Engineer: I have a target and a starting antibody Fv, a VH paired with a VL. The target is a LytTR family transcriptional regulator from Emticicia, possibly one domain of a longer protein.
Target: METKIRKPHRTHTKLLFKASENIVRLEANINYTTFILNGGKQKVMSYTLKMYDTILPHSFIRVNRSCIVNVNFIANLNFDHKTVVLKDGTEILISRRRLEAVRQNTLAVA
Starting design, VH and VL: VH: QVQLQQSGTELMRPGASVKISCKAFGYTFTKYEINWMKQRPGQGLDWIGYIDPLFGRTTNNRKFKGKATLTVDRSSSTAYMELSSLTSEDSAVYYCARSLPGPSAFDYWGQGTLVTVSA VL: DIVLTQSPTYLAVSLGQRATISCRASESVEKLDLEFLHWYQQKPGQPPKLLIYRGDELESGIPARFSGSGSRTDFTLTINPVETDDVATYYCQQTLGKPQTFGSGTKLEIK

This is the structural model for those sequences.
Amino acid sequence: METKIRKPHRTHTKLLFKASENIVRLEANINYTTFILNGGKQKVMSYTLKMYDTILPHSFIRVNRSCIVNVNFIANLNFDHKTVVLKDGTEILISRRRLEAVRQNTLAVA
Amino acid sequence: QVQLQQSGTELMRPGASVKISCKAFGYTFTKYEINWMKQRPGQGLDWIGYIDPLFGRTTNNRKFKGKATLTVDRSSSTAYMELSSLTSEDSAVYYCARSLPGPSAFDYWGQGTLVTVSA
Amino acid sequence: DIVLTQSPTYLAVSLGQRATISCRASESVEKLDLEFLHWYQQKPGQPPKLLIYRGDELESGIPARFSGSGSRTDFTLTINPVETDDVATYYCQQTLGKPQTFGSGTKLEIK
């Protein structure tokens, strides 16, 4: 009897579909993506950040080439200085080409 | 125990607007997206769009831009879809359905709302 | 838009036999080794009911005689053995592309 082979997707299922509210941000690390979780834990996935762009819920906003943030963890937005400050104190620059998209997607949260 | 309850049948005249409700029961309303579908008699399903109840953000099928407006009332756990400038082409059964955030399947559906627009 | 083509449009199967329904996508619905292709059953006067999600995952409460397979662009729903309760229209759906789209449907009947 042949063994049925299944794709190993349980980690993505847990992170992306069941517990996405615990994800603070995603950071690019060359060919990897680091998920920074609430409470400081990290998970490293062997996919580029681009692979997640269209999968993540509306609460996740790409702010620059290397970072996607969860708007639930934003402490401060400063469009004049092009910065996002997260509740954990992390400061992230918004790329110029993404400023308007970030503005539109964070206004709906208001 | 999870349930989506839609408002009842609507008999409408051309040019009018109608607002369909979808009230959520048995789960935390803001943790799931609400999707809306159109199904004409004997035909398949068209995805109209979805709304994130926590943030009020929508993603709409371009085919329905200007036709359908999606909103939520978080205090009543109710999603709404308003159809404007009704024509006979808008006569259909409309469904709401929930999904986990992201590109997830629709695990619970409302019972459907029949909208009939007289010719 | 990603077009989902189902075949056959109509399917007549004897009780106790296997039914096989195909869904072909005009472009891949795979990302992150996940298949964003789902299957629904719809009976007259009822909303669709989720059977299979992400290609091959069985929804809670759905009998194990329903199964899904396939990847990227070619997907199959299998019902084995077919029972009288399975008379319905079946739809595939993709949720990766925007707009999300449904297949045209396959109507299953018992011979």
């Amino acid at each position: 009897m042949e063994t049925k082979i299944r794709k190993p997707h349980r980690t993505h299922t847990k992170l992306l579909f069941k517990a996405s509210e615990n994800i603070v941000r995603l950071e690019a690390n060359i060919n990897y993506t680091t998920f920074i979780l609430n409470g400081g834990k990290q998970k490293v996935m062997s996919y580029t950040l681009k692979m997640y762009d269209t999968i993540l819920p509306h609460s996740f906003i790409r702010v620059n080439r290397s970072c996607i943030v969860n708007v639930n963890f934003i402490a401060n937005l400063n469009f004049d200085h092009k910065t996002v400050v997260l509740k954990d104190g992390t400061e992230i620059l918004i790329s110029r080409r993404r400023l308007e998209a970030v503005r539109q997607n964070t206004l709906a949260v208001a | 125990q999870v349930q989506l309850q839609q408002s009842g049948t609507e008999l409408m005249r051309p040019g009018a607007s109608v607002k369909i409700s979808c009230k959520a029961f048995g789960y935390t309303f803001t943790k799931y997206e609400i999707n809306w579908m159109k199904q004409r008699p004997g035909q398949g399903l068209d995805w109209i769009g979805y709304i994130d109840p926590l943030f009020g953000r929508t993603t709409n099928n371009r085919k329905f831009k200007g036709k359908a407006t999606l909103t939520v009332d978080r205090s009543s756990s109710t999603a709404y879809m308003e159809l404007s400038s009704l024509t006979s082409e808008d006569s259909a059964v409309y469904y709401c359905a929930r999904s986990l955030p992201g590109p997830s399947a629709f695990d619970y559906w409302g019972q459907g709302t029949l909208v009939t627009v007289s010719a | 838009d990603i077009v989902l083509t189902q075949s056959p449009t109509y399917l007549a199967v004897s009780l106790g036999q296997r039914a096989t329904i195909s869904c072909r996508a005009s472009e891949s619905v795979e990302k992150l080794d996940l298949e964003f292709l789902h299957w629904y059953q719809q009976k007259p006067g009822q909303p669709p009911k989720l059977l299979i999600y992400r290609g091959d995952e069985l929804e809670s409460g759905i009998p194990a005689r329903f199964s899904g397979s396939g990847s990227r662009t070619d997907f199959t729903l299998t019902i084995n053995p077919v029972e009288t309760d399975d008379v319905a229209t079946y739809y595939c759906q993709q949720t990766l592309g925007k707009p999300q789209t449904f297949g045209s449907g396959t109507k299953l009947e018992i011979k």
How does the starting design sit?

Analyst: Everything here is computed: the poses come from a model, and so do the verdicts on binding, which rest on its interface score; nothing has been measured. Residues are numbered sequentially along each chain.

The modelled site is formed by target helices and nearby loops. In VH, Tyr50, Arg57 and Thr59 hydrogen-bond at the target's His58, Phe55 rests on Ser59 and Val71, Pro101 meets Pro57, and Pro103 meets Phe17 and Ile55. In VL, Leu32, Leu34 and Phe36 cover a largely nonpolar patch that includes Phe17 and Ile55. Lys31 hydrogen-bonds to Thr54, Asp33 to Tyr47, and Asp56 forms a salt bridge with Arg6.

Engineer: Gly102 is in CDR-H3 of VH, close to the target's Ile55 and Pro57. Is Gly102Val likely to strengthen binding?

Analyst: Yes, likely; the prediction improves, and the mutation is carried forward. Gly102 only grazes Ile55 and Pro57, whereas Val102 rests against Leu16, Phe17 and Pro57 of the target. Nearby, VH Ser104 gains contact with Phe17 as Pro103 loses it, and the backbone of VL Leu32 now hydrogen-bonds to His12. A plausible reason is that valine brings a nonpolar side chain to a nonpolar patch where glycine has none.

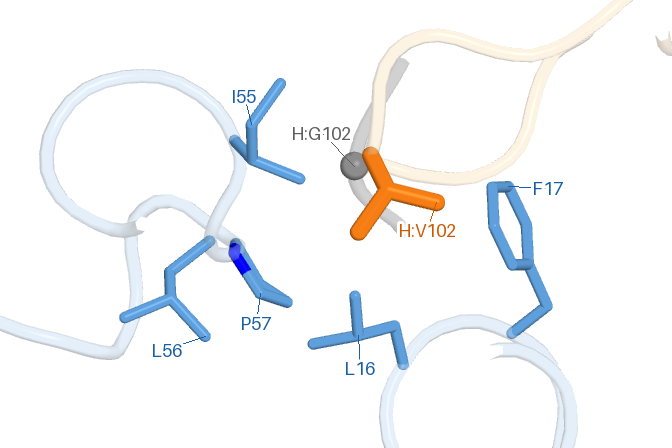
VH Gly102Val in close-up, with the old side chain in gray, the new one in orange, and target residues Leu16, Phe17, Ile55, Leu56 and Pro57 in blue. Each close-up shows one of several predicted models, with close polar atoms joined by dashes; the text goes by what most predictions agree on, which may be fewer bonds.

Engineer: The next design has two mutations: Glu33Leu in CDR-H1 of VH and Phe36Tyr in CDR-L1 of VL. Does binding to the target get worse or better?

Analyst: Worse, most likely, and by a large margin, so the running best is unchanged. Before the change, VH Glu33 lightly touches the target's His58, and VL Phe36 lies against Ile55. With both mutations, the model no longer settles on a trustworthy placement, so there are no new contacts to interpret. Leucine gives up a negative charge and tyrosine adds a hydroxyl near a nonpolar residue, but the pair can't be separated, so neither can be blamed.

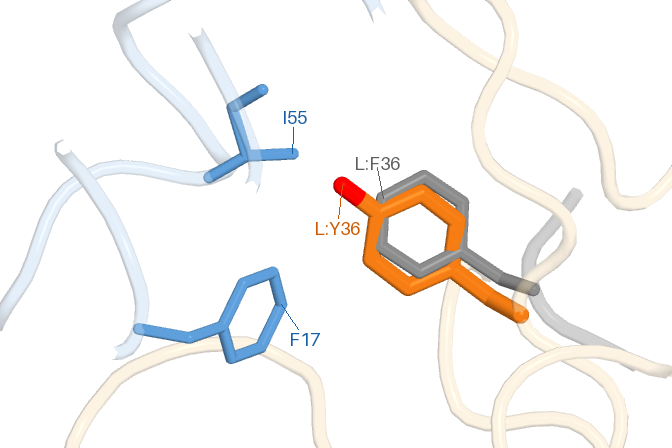
VL Phe36Tyr in close-up, with target residues Phe17 and Ile55.

Engineer: Another pair: Leu100Ala in CDR-H3 of VH with Asp33His in CDR-L1 of VL. Up, down, or flat?

Analyst: Down, by the model's estimate, and neither mutation is kept. VH Leu100 lies against the target's Phe17, and Ala100 has no lasting contact. VL Asp33 merely brushes Pro8, His9 and Tyr47, while His33 hydrogen-bonds to Tyr47. The hydrogen bond from the Leu32 backbone to His12 disappears. Losing nonpolar bulk beside Phe17 may contribute, but the two mutations came together, so that remains a guess.

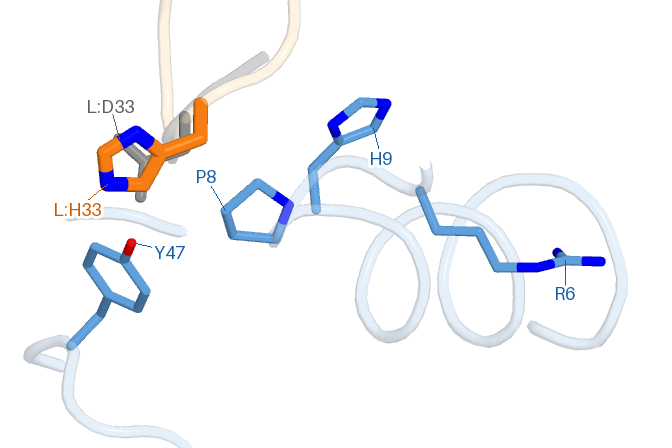
VL Asp33His in close-up, with target residues Arg6, Pro8, His9 and Tyr47.

Engineer: Back to VH position 102, now valine. Is Val102Tyr likely to strengthen binding?

Analyst: No, it probably weakens it, and valine stays. Tyr102 keeps Phe17 and Pro57 of the target but loses Leu16. Around it, VH Leu100 and Ser104 both let go of Phe17, and Arg57 no longer lies against His58. There are gains at His58 too, including a hydrogen bond from VH Glu33, yet the prediction still falls. The inference is that this spot suits a modest nonpolar side chain better than a large aromatic one with a polar hydroxyl.

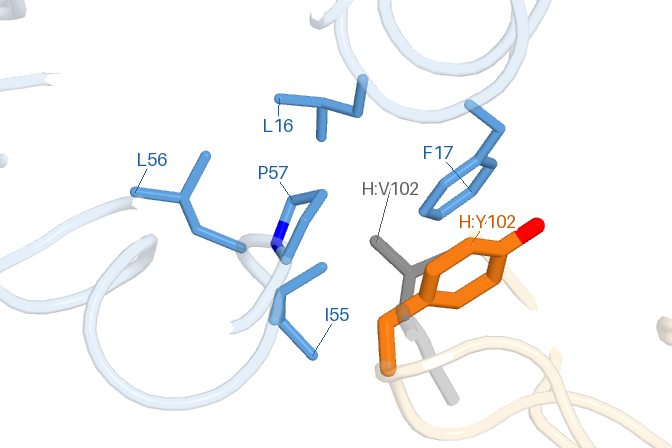
VH Val102Tyr in close-up, with target residues Leu16, Phe17, Ile55, Leu56 and Pro57.

Engineer: Tyr50 in CDR-H2 of VH both hydrogen-bonds to the target's His58 and lies against it. With Tyr50Ser, does binding get worse or better?

Analyst: Most likely neither; the prediction is about level, and the running best keeps Tyr50. Ser50 is much smaller and makes no lasting contact with the target, so both interactions with His58 go. The inference is that Tyr50's contact contributes little to predicted binding, even though it looks substantial in the model.

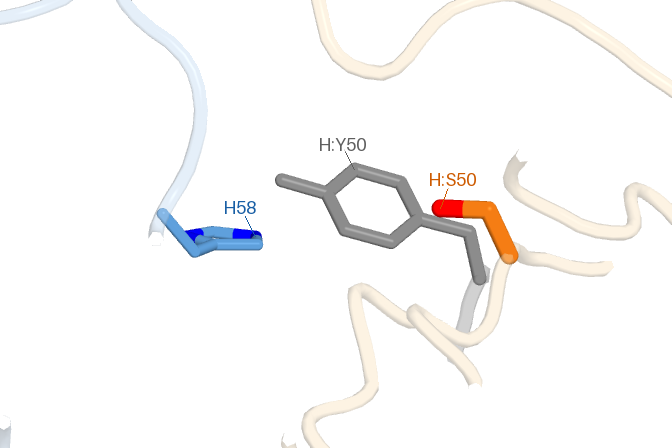
VH Tyr50Ser in close-up, with target residue His58.

Engineer: Now Leu34 in CDR-L1 of VL, which lies against the target's Phe17. Leu34Ala: up, down, or flat?

Analyst: Down, and steeply, the model predicts; Leu34 stays. With alanine there, the model can't place the antibody on the target with any assurance, so there is no reliable new contact to describe. Alanine has far less nonpolar surface than leucine, and the likely reading is that Phe17 needs that bulk against it.

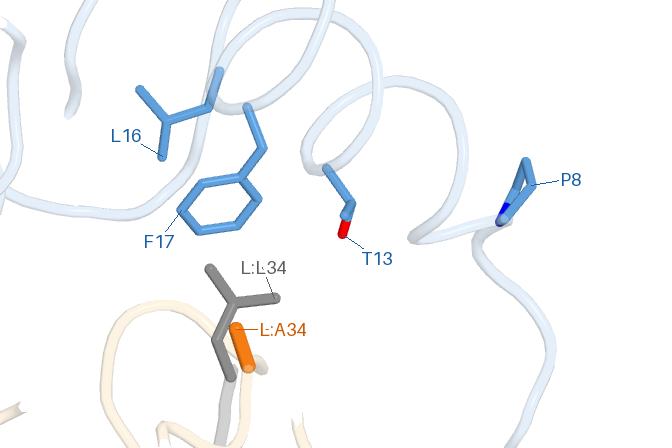
VL Leu34Ala in close-up, with target residues Pro8, Thr13, Leu16 and Phe17.

Engineer: Two VL mutations next: Asp33Glu in CDR-L1 and Glu57Gly in CDR-L2. Are they likely to strengthen binding?

Analyst: No, probably neutral, so neither is adopted. Asp33 has only slight contact with Pro8, His9 and Tyr47 of the target. Glu33 does more: it lies against His9, shares a backbone-to-backbone hydrogen bond with it, and hydrogen-bonds to Tyr47. Position 57 has no lasting contact before or after. The extra contacts at position 33 bring no predicted gain, and the contacts don't show why.

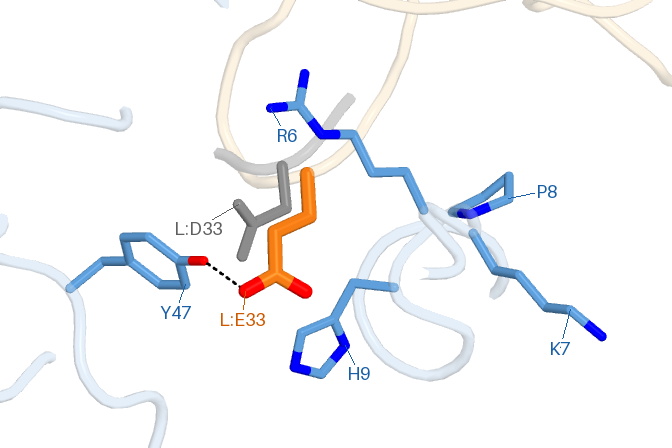
VL Asp33Glu in close-up, with target residues Arg6, Lys7, Pro8, His9 and Tyr47.

Engineer: Asp56, in CDR-L2 of VL, had that salt bridge with the target's Arg6 in the starting design. Does Asp56Leu make binding worse or better?

Analyst: Most likely neither, and Asp56 is retained. In the running best, Asp56 no longer holds a lasting contact, and Leu56 doesn't find one. VL Asp33 picks up a salt bridge with Arg6 instead. A side chain that isn't steadily engaged has little to lose, which fits the level prediction.

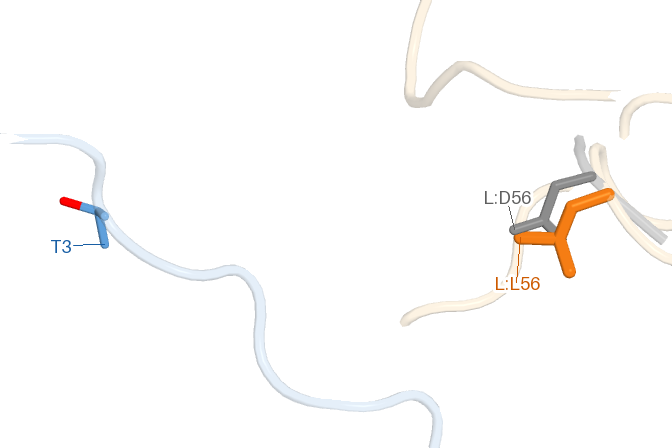
VL Asp56Leu in close-up, with target residue Thr3.

Engineer: Leu34 of VL again, this time Leu34Ile. Up, down, or flat?

Analyst: Up, according to the prediction, and Ile34 joins Val102 in the running best. Isoleucine has the same nonpolar character and size as leucine, only branched differently, and it still lies against the target's Phe17. Elsewhere, VL Arg54 gains contact with Thr13. Keeping the nonpolar bulk fits a design that holds together, but the contacts don't clearly explain why it improves.

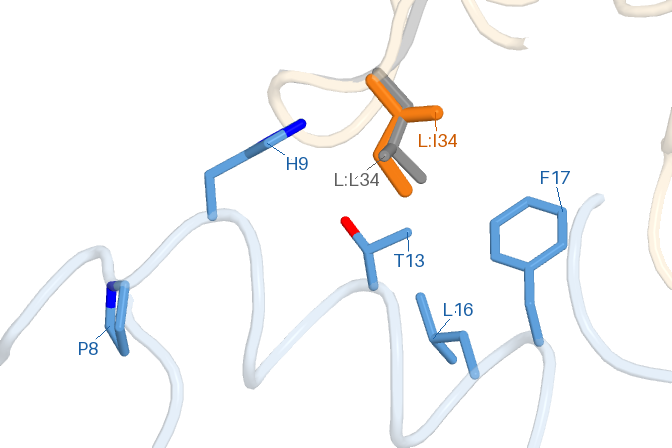
VL Leu34Ile in close-up, with target residues Pro8, His9, Thr13, Leu16 and Phe17.

Engineer: Pro101 in CDR-H3 of VH sits against the target's Pro57. Is Pro101Glu likely to strengthen binding?

Analyst: No, it probably weakens it, and Pro101 remains. Glu101 still touches Pro57, so the contact list alone doesn't account for the drop. One inference is that a longer, charged side chain suits this spot less well than compact, nonpolar proline.

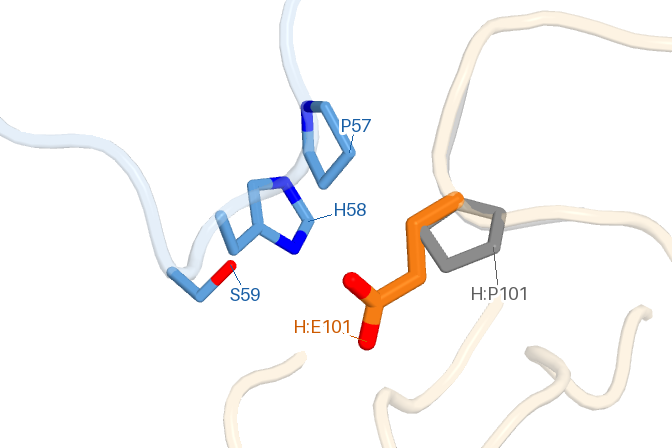
VH Pro101Glu in close-up, with target residues Pro57, His58 and Ser59.

Engineer: Two VH mutations together: Phe55Tyr in CDR-H2 and Ser104Leu in CDR-H3. Does binding get worse or better?

Analyst: Worse, most likely, and by a wide margin; both original residues stay. Phe55 lies against His58, Ser59, Val71 and Ala108 of the target, and Ser104 against Phe17. With the pair changed, the model gives no dependable placement. Tyrosine adds a polar hydroxyl and leucine adds bulk, and either could be at fault, but this design can't say which.

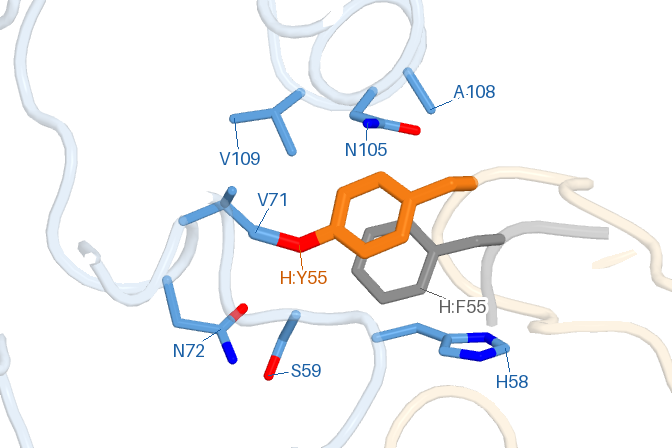
VH Phe55Tyr in close-up, with target residues His58, Ser59, Val71, Asn72, Asn105, Ala108 and Val109.

Engineer: Pro103 in CDR-H3 of VH rests on the target's Ile55. Pro103Ala: up, down, or flat?

Analyst: Down, the model suggests, so proline stays. Ala103 only skims Ile55. VH Leu100 and Ser104 lose Phe17, and VL Arg54 loses Thr13, while VL Lys31 gains a hydrogen bond to the backbone of Met51. The spread of losses suggests that Pro103 helps keep neighbouring contacts in place as well as making its own.

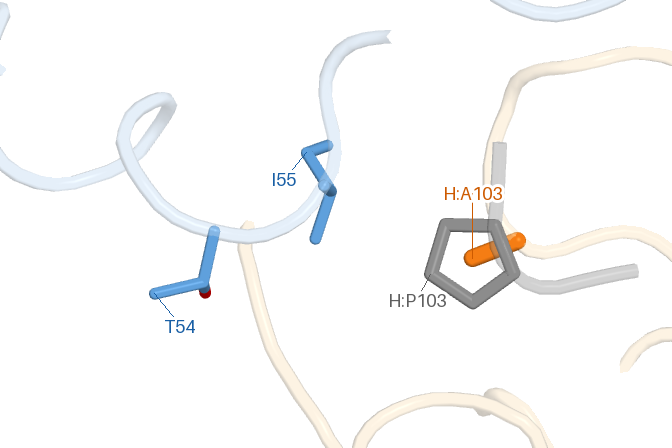
VH Pro103Ala in close-up, with target residues Thr54 and Ile55.

Engineer: What about a larger nonpolar residue there? Is Pro103Leu likely to strengthen binding?

Analyst: No, it probably weakens it, and Pro103 is kept again. Leu103 does hold on to the target's Ile55. VL Asp33 also reaches Pro8, and VL Asp56 forms a salt bridge with Lys7. But VH Ser104 again loses Phe17 and VL Arg54 again loses Thr13, as with alanine. Those shared losses suggest that nonpolar bulk alone can't replace proline here.

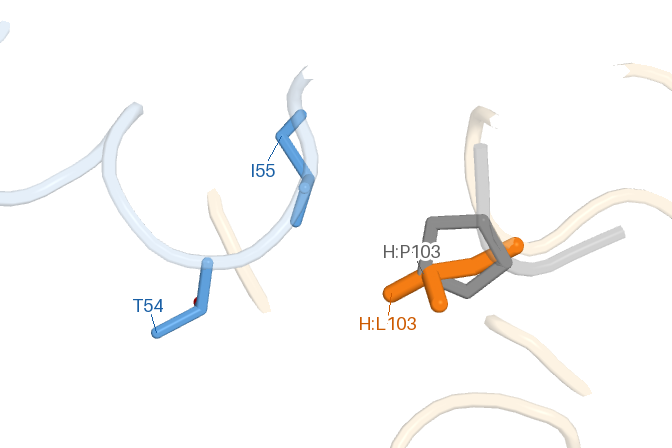
VH Pro103Leu in close-up, with target residues Thr54 and Ile55.

Engineer: And VH position 101 once more, with Pro101Trp. Does binding get worse or better?

Analyst: Worse, most likely, and the running best still has Pro101. Trp101 touches Pro57 and adds His58 of the target, so it has more contact yet a poorer prediction. Tryptophan is uncharged, so charge can't be the whole story at this position. Both replacements are larger than proline, and the extra size may be what suits the site poorly.

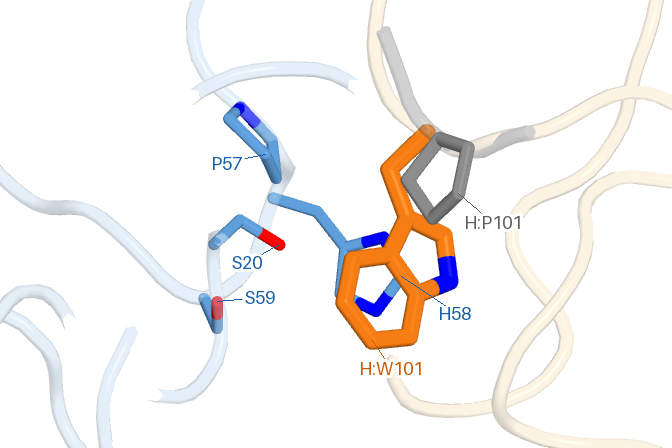
VH Pro101Trp in close-up, with target residues Ser20, Pro57, His58 and Ser59.

Engineer: Another pair: Glu33Asp in CDR-H1 of VH and Lys31Thr in CDR-L1 of VL. Up, down, or flat?

Analyst: Up, by the model's reckoning, and both are carried forward. VH Asp33 keeps the negative charge on a shorter side chain and, like Glu33, just grazes the target's His58. VL Lys31 lies against Met51 and Ile55 and hydrogen-bonds to Thr54; Thr31 keeps only light contact with all three. VL Asp33 now rests against Tyr47. The direct contacts shrink, so they don't explain the gain, and the two mutations can't be credited separately.

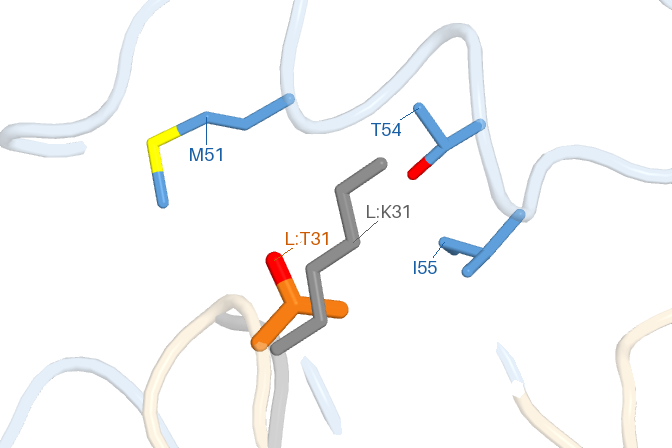
VL Lys31Thr in close-up, with target residues Met51, Thr54 and Ile55.

Engineer: Where does that leave the best design?

Analyst: This last design is the overall best, predicted to bind far better than the start, with a confidently modelled interface. It carries Glu33Asp and Gly102Val in VH, and Lys31Thr and Leu34Ile in VL.
Final design, VH and VL: VH: QVQLQQSGTELMRPGASVKISCKAFGYTFTKYDINWMKQRPGQGLDWIGYIDPLFGRTTNNRKFKGKATLTVDRSSSTAYMELSSLTSEDSAVYYCARSLPVPSAFDYWGQGTLVTVSA VL: DIVLTQSPTYLAVSLGQRATISCRASESVETLDIEFLHWYQQKPGQPPKLLIYRGDELESGIPARFSGSGSRTDFTLTINPVETDDVATYYCQQTLGKPQTFGSGTKLEIK

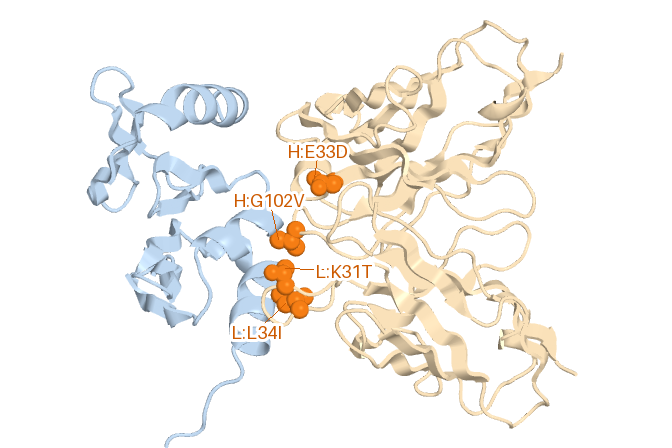
The whole final complex, with the target in pale blue, the binder in pale orange, and the side chains that differ from the start as orange spheres.

Engineer: What does this target want from a binder?

Analyst: The predictions favor nonpolar side chains around the target's Phe17, Ile55 and Pro57. At VL position 34, leucine or isoleucine works and alanine fails badly, so keep the bulk. At VH position 102, valine is favored over both glycine and tyrosine. Proline is favored at VH 101 over glutamate and tryptophan, and at VH 103 over alanine and leucine, so contact alone is a poor guide there.

VH Phe55 covers His58, Ser59, Val71, Ala108 and Val109, and VL Phe36 covers Phe17 and Ile55. Keeping both is the cautious choice, though each was changed only alongside another residue. The same doubt applies to VH Leu100 and Ser104, which both meet Phe17, and to the acidic residue at VH 33.

Polar contacts deserve testing before trust: losing Tyr50's hydrogen bond to His58 costs little in the predictions, and VL Asp56 can become leucine with no clear change. What the predictions advise against is trimming nonpolar bulk at VL 34, or putting larger side chains at VH 101.